# Side-chain changes in a minibinder directed at UvrABC system protein B

The target was UvrABC system protein B from a Lachnospiraceae bacterium, possibly a single domain of it.

Target sequence: MRDLIAVSKKVAAEELRMEKDQESMSKKELEKLIQDLTKQMKKAAAELNFEAAAELRDKLVELKKMLNDL

Starting minibinder: SEKEEEILEKARELAERFKALVEEFYKKYAKDGKLSKDSKELLLEIEDAFLEGLLRYAREKAGDGEDDVLEVVEEIMKELRAFVRKLIRAQ

This is the structural model for those sequences.
């Protein structure tokens, strides 16, 4: 009982630590990803690749929503 | 002449596909008839890139000495700009 509780607390602490790191990286990585995908969308549109541009456009809408929620 | 007609037919086809893309985007993401600021900016970025691509396509296919074709393509671009602006400014 006591050993199982200690292991559970350690796992929970590590999960919280990982979650906090992922949130911080997620914001910076999300901003970078949005910037990169915007460039790719514009390139696809300039190449008259409507399917790729529309797919990237839709992804960017979702990523920008996520960024606004952080 | 037949080269010119082929270029213009393709340019008009591409313009109609772009209009459809814009209308689809509006239908999918507008709320109460309005796009968010982020969505408007995204649409304007796509438009600018598409118009650049359309003009480049026309110049490459027309080659030198076909300024009449490019004038028609530029009118198509002007119409697309007006179409997008009207949609964004609707209420």
């Amino acid at each position: 009982m006591r050993d199982l509780i200690a292991v559970s607390k350690k796992v929970a602490a590590e999960e919280l630590r990982m979650e906090k790191d992922q949130e911080s990286m997620s914001k910076k990585e999300l901003e970078k990803l949005i910037q990169d995908l915007t460039k790719q969308m514009k390139k696809a549109a300039a190449e008259l690749n409507f399917e790729a541009a529309a797919e990237l456009r839709d992804k960017l809408v979702e990523l920008k929503k996520m960024l606004n929620d952080l | 002449s037949e080269k010119e007609e082929e270029i213009l037919e393709k340019a008009r086809e591409l313009a109609e596909r772009f209009k459809a893309l814009v209308e689809e985007f509006y239908k999918k993401y507008a709320k109460d008839g309005k796009l968010s600021k982020d969505s408007k900016e995204l649409l304007l970025e796509i438009e600018d890139a598409f118009l650049e691509g359309l003009l480049r396509y026309a110049r490459e296919k027309a080659g030198d000495g076909e300024d009449d074709v490019l004038e028609v393509v530029e009118e198509i671009m002007k119409e697309l700009r007006a179409f997008v602006r009207k949609l964004i400014r609707a209420q």

All structures and binding outcomes described here were computed, not measured.

## 1. p.Phe18Leu and p.Phe50Tyr

Binder Phe18, in helix 1, grazed target Phe50, while the binder's own Phe50, in helix 2, packed against target Leu48 and Phe50. Scored against the target, the variant carrying p.Phe18Leu and p.Phe50Tyr showed a loss in predicted affinity, and the starting design remained the parent.

Leu18 stayed marginal, while Tyr50 left target Leu48 and lay against Ala45, Phe50 and Ala53. A hydroxyl may have suited this nonpolar patch poorly, although either change could have been responsible.

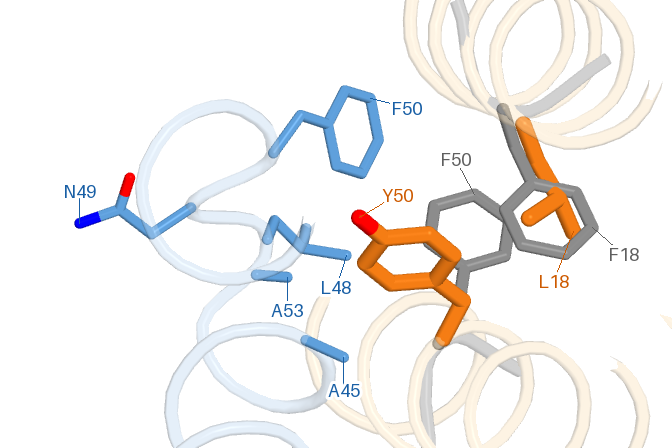
p.Phe18Leu and p.Phe50Tyr (old side chains gray, new ones orange) with target Ala45, Leu48, Phe50 and Ala53 (blue). In every panel, a dashed line is a polar contact in that particular model; only those that persist from model to model count as bonds in the text.

## 2. p.Asp38Leu

Binder Asp38, in helix 2, rested on target Lys64 and hydrogen-bonded to Asn68. With p.Asp38Leu, predicted binding suffered greatly, and the parent was kept.

Leucine still touched target Lys64 but could not bond to Asn68. Binder Leu42 gained target Val61, while binder Arg56 lost its hydrogen bond to the target's Ala46 backbone. This polar edge probably favored a hydrogen-bonding carboxylate near the lysine.

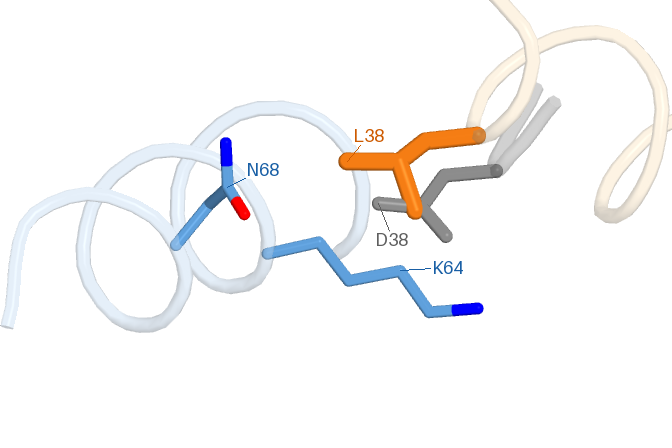
p.Asp38Leu with target Lys64 and Asn68.

## 3. p.Arg17Met

Binder Arg17, in helix 1, lay against target Phe50. The consequence of p.Arg17Met was much worse predicted binding, so the change was dropped.

Methionine made no lasting contact with the target. Arginine's long chain and flat, charged tip can both lie on an aromatic ring, which hydrophobicity alone apparently did not replace.

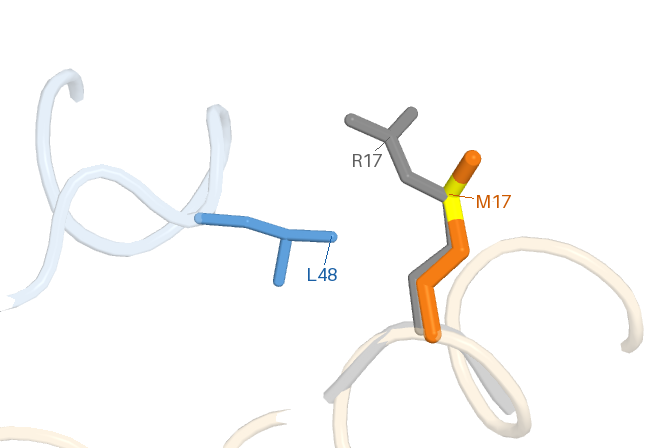
p.Arg17Met with target Leu48, the old binder superposed on the new pose.

## 4. p.Asp38Arg and p.Leu42Asp

Binder Asp38 met target Lys64 and Asn68, and Leu42, a turn along helix 2, packed against target Met41, Arg57 and Leu60. Together, p.Asp38Arg and p.Leu42Asp severely compromised predicted affinity, and neither was retained.

The variant could not be placed reliably on the target. Repulsion from target Lys64 and burial of a carboxylate among nonpolar side chains were both plausible causes.

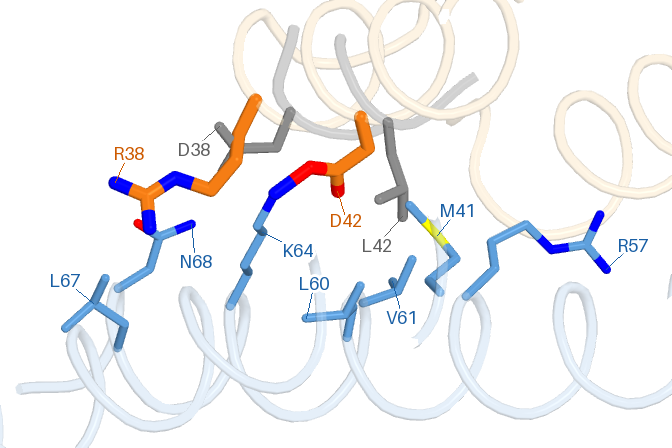
p.Asp38Arg and p.Leu42Asp with target Met41, Arg57, Leu60, Lys64 and Asn68.

## 5. p.Gly53Gln

Binder Gly53, in helix 2, lightly brushed target Ala46 and Leu48. The modelled grip of the p.Gly53Gln variant loosened sharply, leaving the parent in place.

No dependable binding arrangement emerged. Glycine may have allowed a close approach that left no room for glutamine.

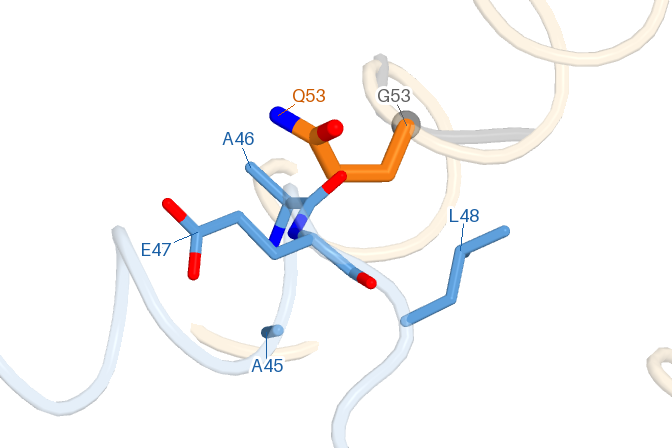
p.Gly53Gln with target Ala45, Ala46, Glu47 and Leu48, the variant superposed on the parent's pose.

## 6. p.Leu42Ile

Binder Leu42 sat against target Met41, Arg57 and Leu60. Variant p.Leu42Ile showed a gain in predicted affinity and became the parent.

Isoleucine kept those partners and added target Val61 and Lys64, while binder Glu41 formed a salt bridge with Lys64. Branching nearer the backbone seemingly fitted this surface better, with no change in size or hydrophobicity.

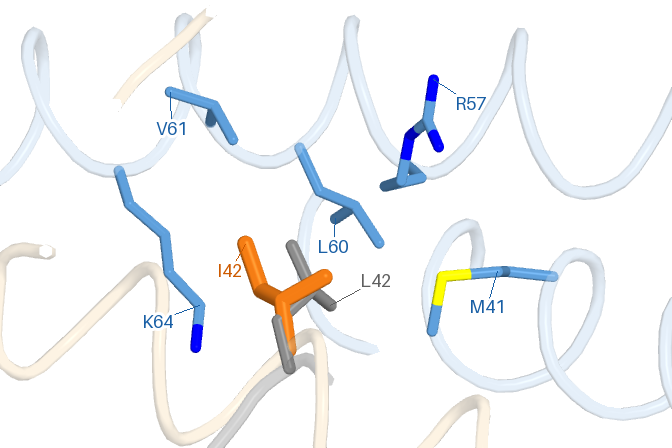
p.Leu42Ile with target Met41, Arg57, Leu60, Val61 and Lys64.

## 7. p.Glu45Asn and p.Ala49Met

Binder Glu45 and Ala49, on successive turns of helix 2, both touched target Lys42. With p.Glu45Asn and p.Ala49Met, predicted binding suffered heavily, and the Ile42 parent stood.

The complex was too uncertain to yield contacts. Removing a negative charge beside the lysine, crowding the alanine's space, or both could have explained the loss.

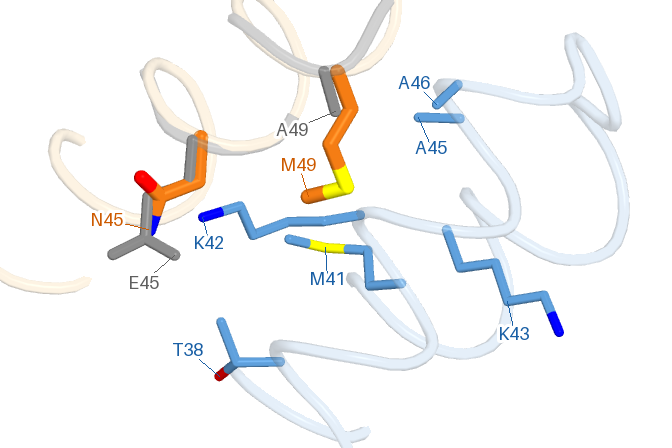
p.Glu45Asn and p.Ala49Met with target Met41, Lys42, Ala45 and Ala46, the variant overlaid on the parent's pose.

## 8. p.Glu24Ile and p.Leu54Tyr

Binder Glu24, in helix 1, formed a salt bridge with target Arg57, while Leu54, in helix 2, scarcely reached target Leu48. Under p.Glu24Ile and p.Leu54Tyr, computed binding worsened greatly, and both were discarded.

Ile24 had no stable partner. Tyr54 packed against target Leu48 and binder Arg17 paired with target Glu51, but the binder lost Tyr29's hydrogen bond to target Asp58 and Glu41's bridge to Lys64. The polar losses probably outweighed the gains, though neither change was tested alone.

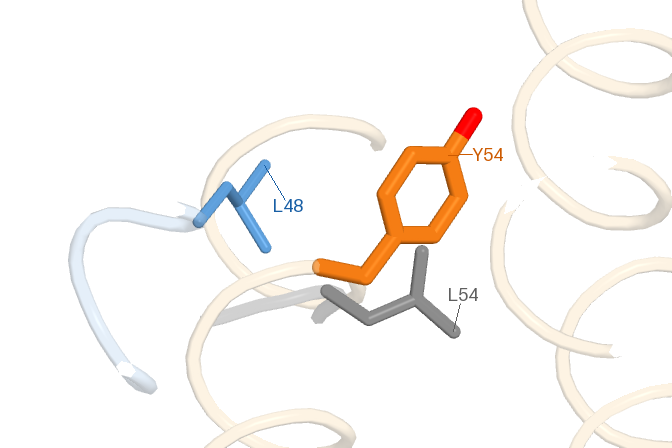
p.Leu54Tyr with target Leu48.

## 9. p.Phe25Met and p.Ile42Trp

Binder Phe25, in helix 1, covered target Arg57 and Val61, adjoining the patch held by binder Ile42. Combining p.Phe25Met with p.Ile42Trp badly compromised predicted affinity, so the parent was unchanged.

No trustworthy pose was found. Tryptophan may have been too bulky, and flexible methionine a poor substitute for a flat ring.

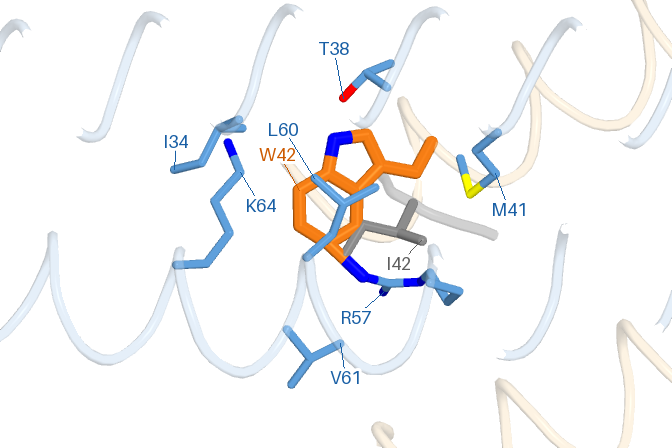
p.Ile42Trp with target Met41, Arg57, Leu60, Val61 and Lys64.

## 10. p.Arg17Tyr

In the parent, binder Arg17 still leaned on target Phe50. The predicted grip of the p.Arg17Tyr variant loosened greatly, and arginine was retained.

Its placement was uncertain, so contacts offered no explanation. Like methionine, tyrosine lacked the positive charge, which may have mattered near target Phe50 and Glu51.

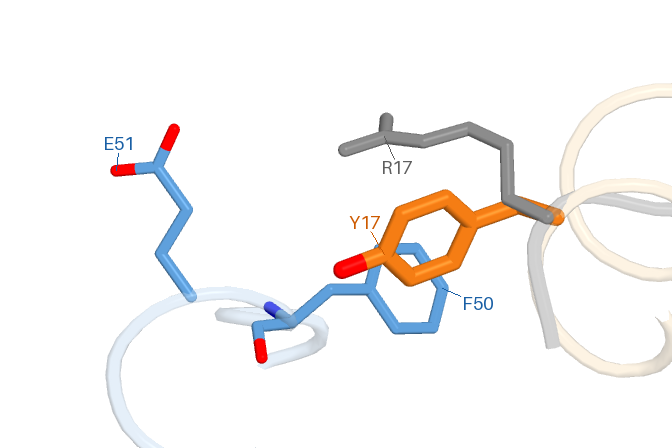
p.Arg17Tyr with target Phe50 and Glu51, the variant overlaid on the parent's pose.

## 11. p.Arg17Leu and p.Lys28Arg

On helix 1, binder Arg17 touched target Phe50 and Lys28 formed a salt bridge with target Asp58. The variant with p.Arg17Leu and p.Lys28Arg showed a large loss in predicted affinity and was set aside.

It had no well-defined position on the target. The earlier substitutions made the loss of Arg17 the likelier cause, leaving the effect of the charge-preserving Arg28 unknown.

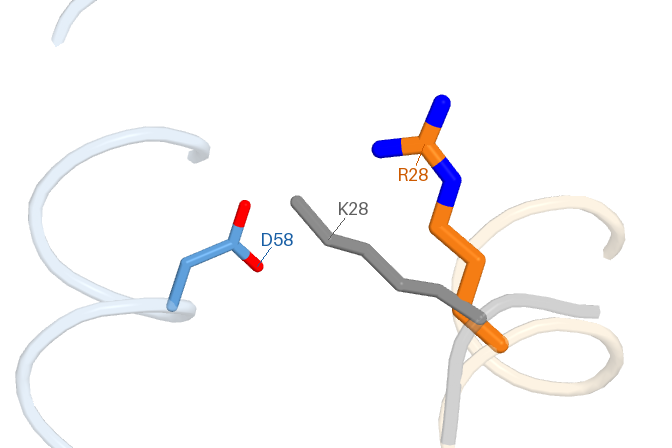
p.Lys28Arg with target Asp58, the variant superposed on the parent's pose.

## 12. p.Leu21Gln and p.Ile42Trp

Binder Leu21, in helix 1, packed against target Phe50 and Arg57, its backbone hydrogen-bonding to the latter; Ile42 spanned target Met41, Arg57, Leu60, Val61 and Lys64. With p.Leu21Gln and p.Ile42Trp, expected binding suffered severely, and the parent was kept.

Gln21 only skimmed target Phe50, Ala54 and Arg57, and Trp42 retained just Met41 and Arg57. Binder Ile46 gained target Ala45, but binder Asp38 lost Lys64 and Asn68, and Tyr29 no longer packed against Asp58. Tryptophan may have pried this end open, while glutamine probably weakened the nonpolar packing.

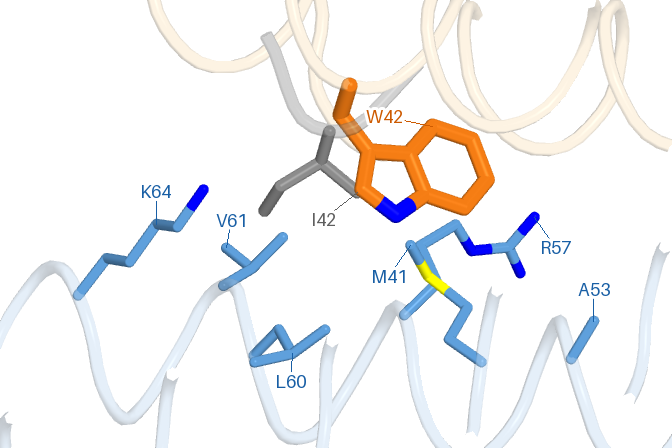
p.Ile42Trp with target Met41, Arg57, Leu60, Val61 and Lys64.

## 13. p.Phe50His and p.Gly53Ser

Binder Phe50 lay against target Leu48 and Phe50, with binder Gly53 just reaching target Ala46 and Leu48. Under p.Phe50His and p.Gly53Ser, predicted binding worsened sharply, and neither was carried forward.

Ser53 touched target Ala46 and hydrogen-bonded to the Ala45 backbone, but binder Tyr29 lost its bond to target Asp58. His50, like Tyr50 before it, met target Ala45 and Phe50 while leaving Leu48. A more polar ring, added bulk at position 53, or both may have unsettled the fit.

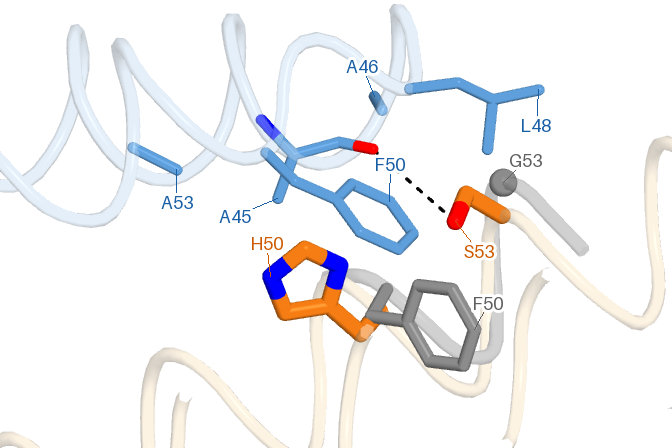
p.Phe50His and p.Gly53Ser with target Ala45, Ala46, Leu48, Phe50 and Ala53.

## 14. p.Gly53Asn

Binder Gly53 faced target Ala46 and Leu48, making only faint contact. The p.Gly53Asn change greatly compromised predicted affinity, so glycine stayed.

The variant could not be docked with confidence. Together with the glutamine and serine results, this suggested little room for a side chain, although only polar ones were tried.

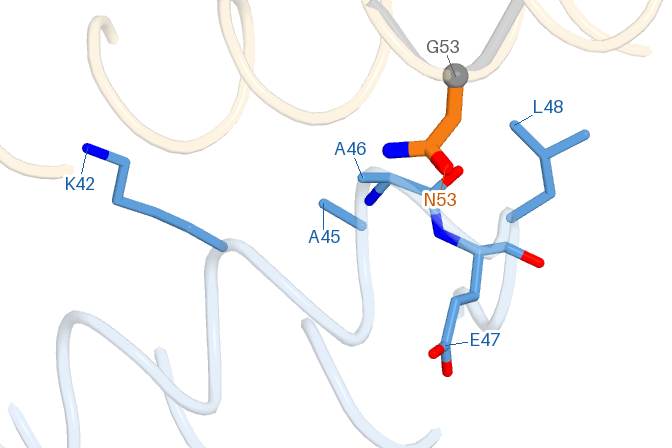
p.Gly53Asn with target Ala45, Ala46, Glu47 and Leu48, the variant overlaid on the parent's pose.

## 15. p.Tyr29His and p.Glu45Tyr

Binder Tyr29, in helix 1, hydrogen-bonded to target Asp58 and packed against it and Val61; binder Glu45 touched target Lys42. With p.Tyr29His and p.Glu45Tyr, the modelled grip loosened drastically, and the parent remained.

No credible complex resulted. Histidine may have been too short to reach target Asp58, and tyrosine, like asparagine earlier, removed the negative charge beside Lys42.

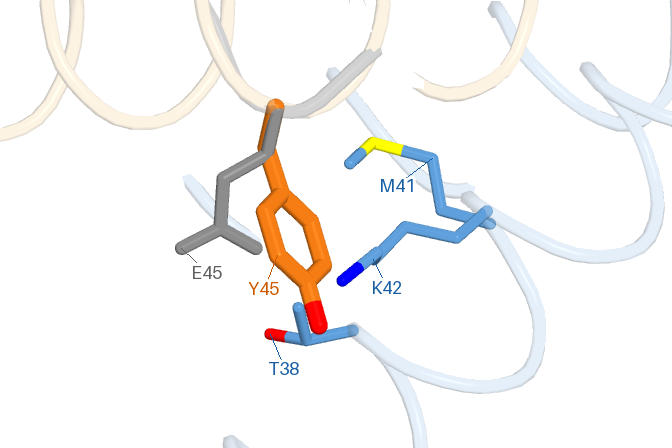
p.Glu45Tyr with target Thr38, Met41 and Lys42, the variant superposed on the parent's pose.

## 16. p.Ser39Asn and p.Ile46Leu

On helix 2, binder Ser39 grazed target Val61, and Ile46 packed against target Met41 and Ala53. The variant with p.Ser39Asn and p.Ile46Leu showed a gain in predicted affinity, and both changes were kept.

Asn39 packed against target Val61, while Leu46 retained Met41 but not Ala53. Binder Ile42 lost target Arg57, and binder Lys28 drew near that like-charged residue. Asparagine's longer reach may have helped, but these mixed contacts did not fully explain the gain, and neither change could be credited alone.

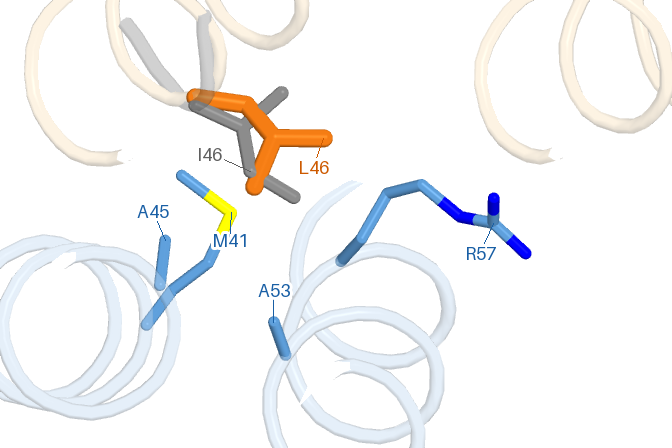
p.Ile46Leu with target Met41, Ala45, Ala53 and Arg57.

## The best design and the target's preferences

The best design carried p.Ser39Asn, p.Leu42Ile and p.Ile46Leu. It was predicted to bind better than the starting design, with a confidently modelled interface.

Final sequence: SEKEEEILEKARELAERFKALVEEFYKKYAKDGKLSKDNKEILLELEDAFLEGLLRYAREKAGDGEDDVLEVVEEIMKELRAFVRKLIRAQ

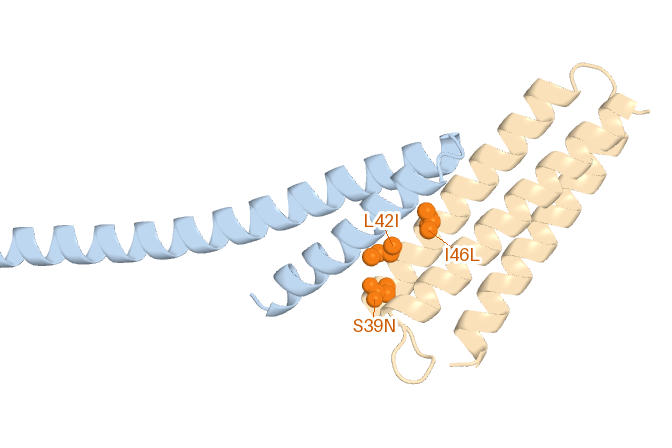
The final complex, with the target pale blue, the binder pale orange and side chains differing from the start as orange spheres.

The predictions favored nonpolar coverage of two target patches. Binder Leu14, Phe18, Leu21, Phe50 and Tyr57 covered the one formed by target Leu48 and Phe50, along with Arg17, which no tested substitute matched. Target Met41, Leu60 and Val61 were best served by medium-sized aliphatic residues, binder Ile42 and Leu46, flanked by Phe25 and Asn39.

Around these patches, the favored design paired binder Glu24 with target Arg57, Lys28 and Tyr29 with Asp58, Asp38 with Asn68, Glu41 with Lys64, and Glu45 with Lys42. It also kept binder Ala49 and Gly53 small.

The clearest things to avoid, from single changes, were replacing binder Arg17, making position 38 hydrophobic, and putting an amide side chain at 53. Paired changes argued more tentatively against bulk or charge at 42, polar rings at 50, and removal of the acids at 24 and 45.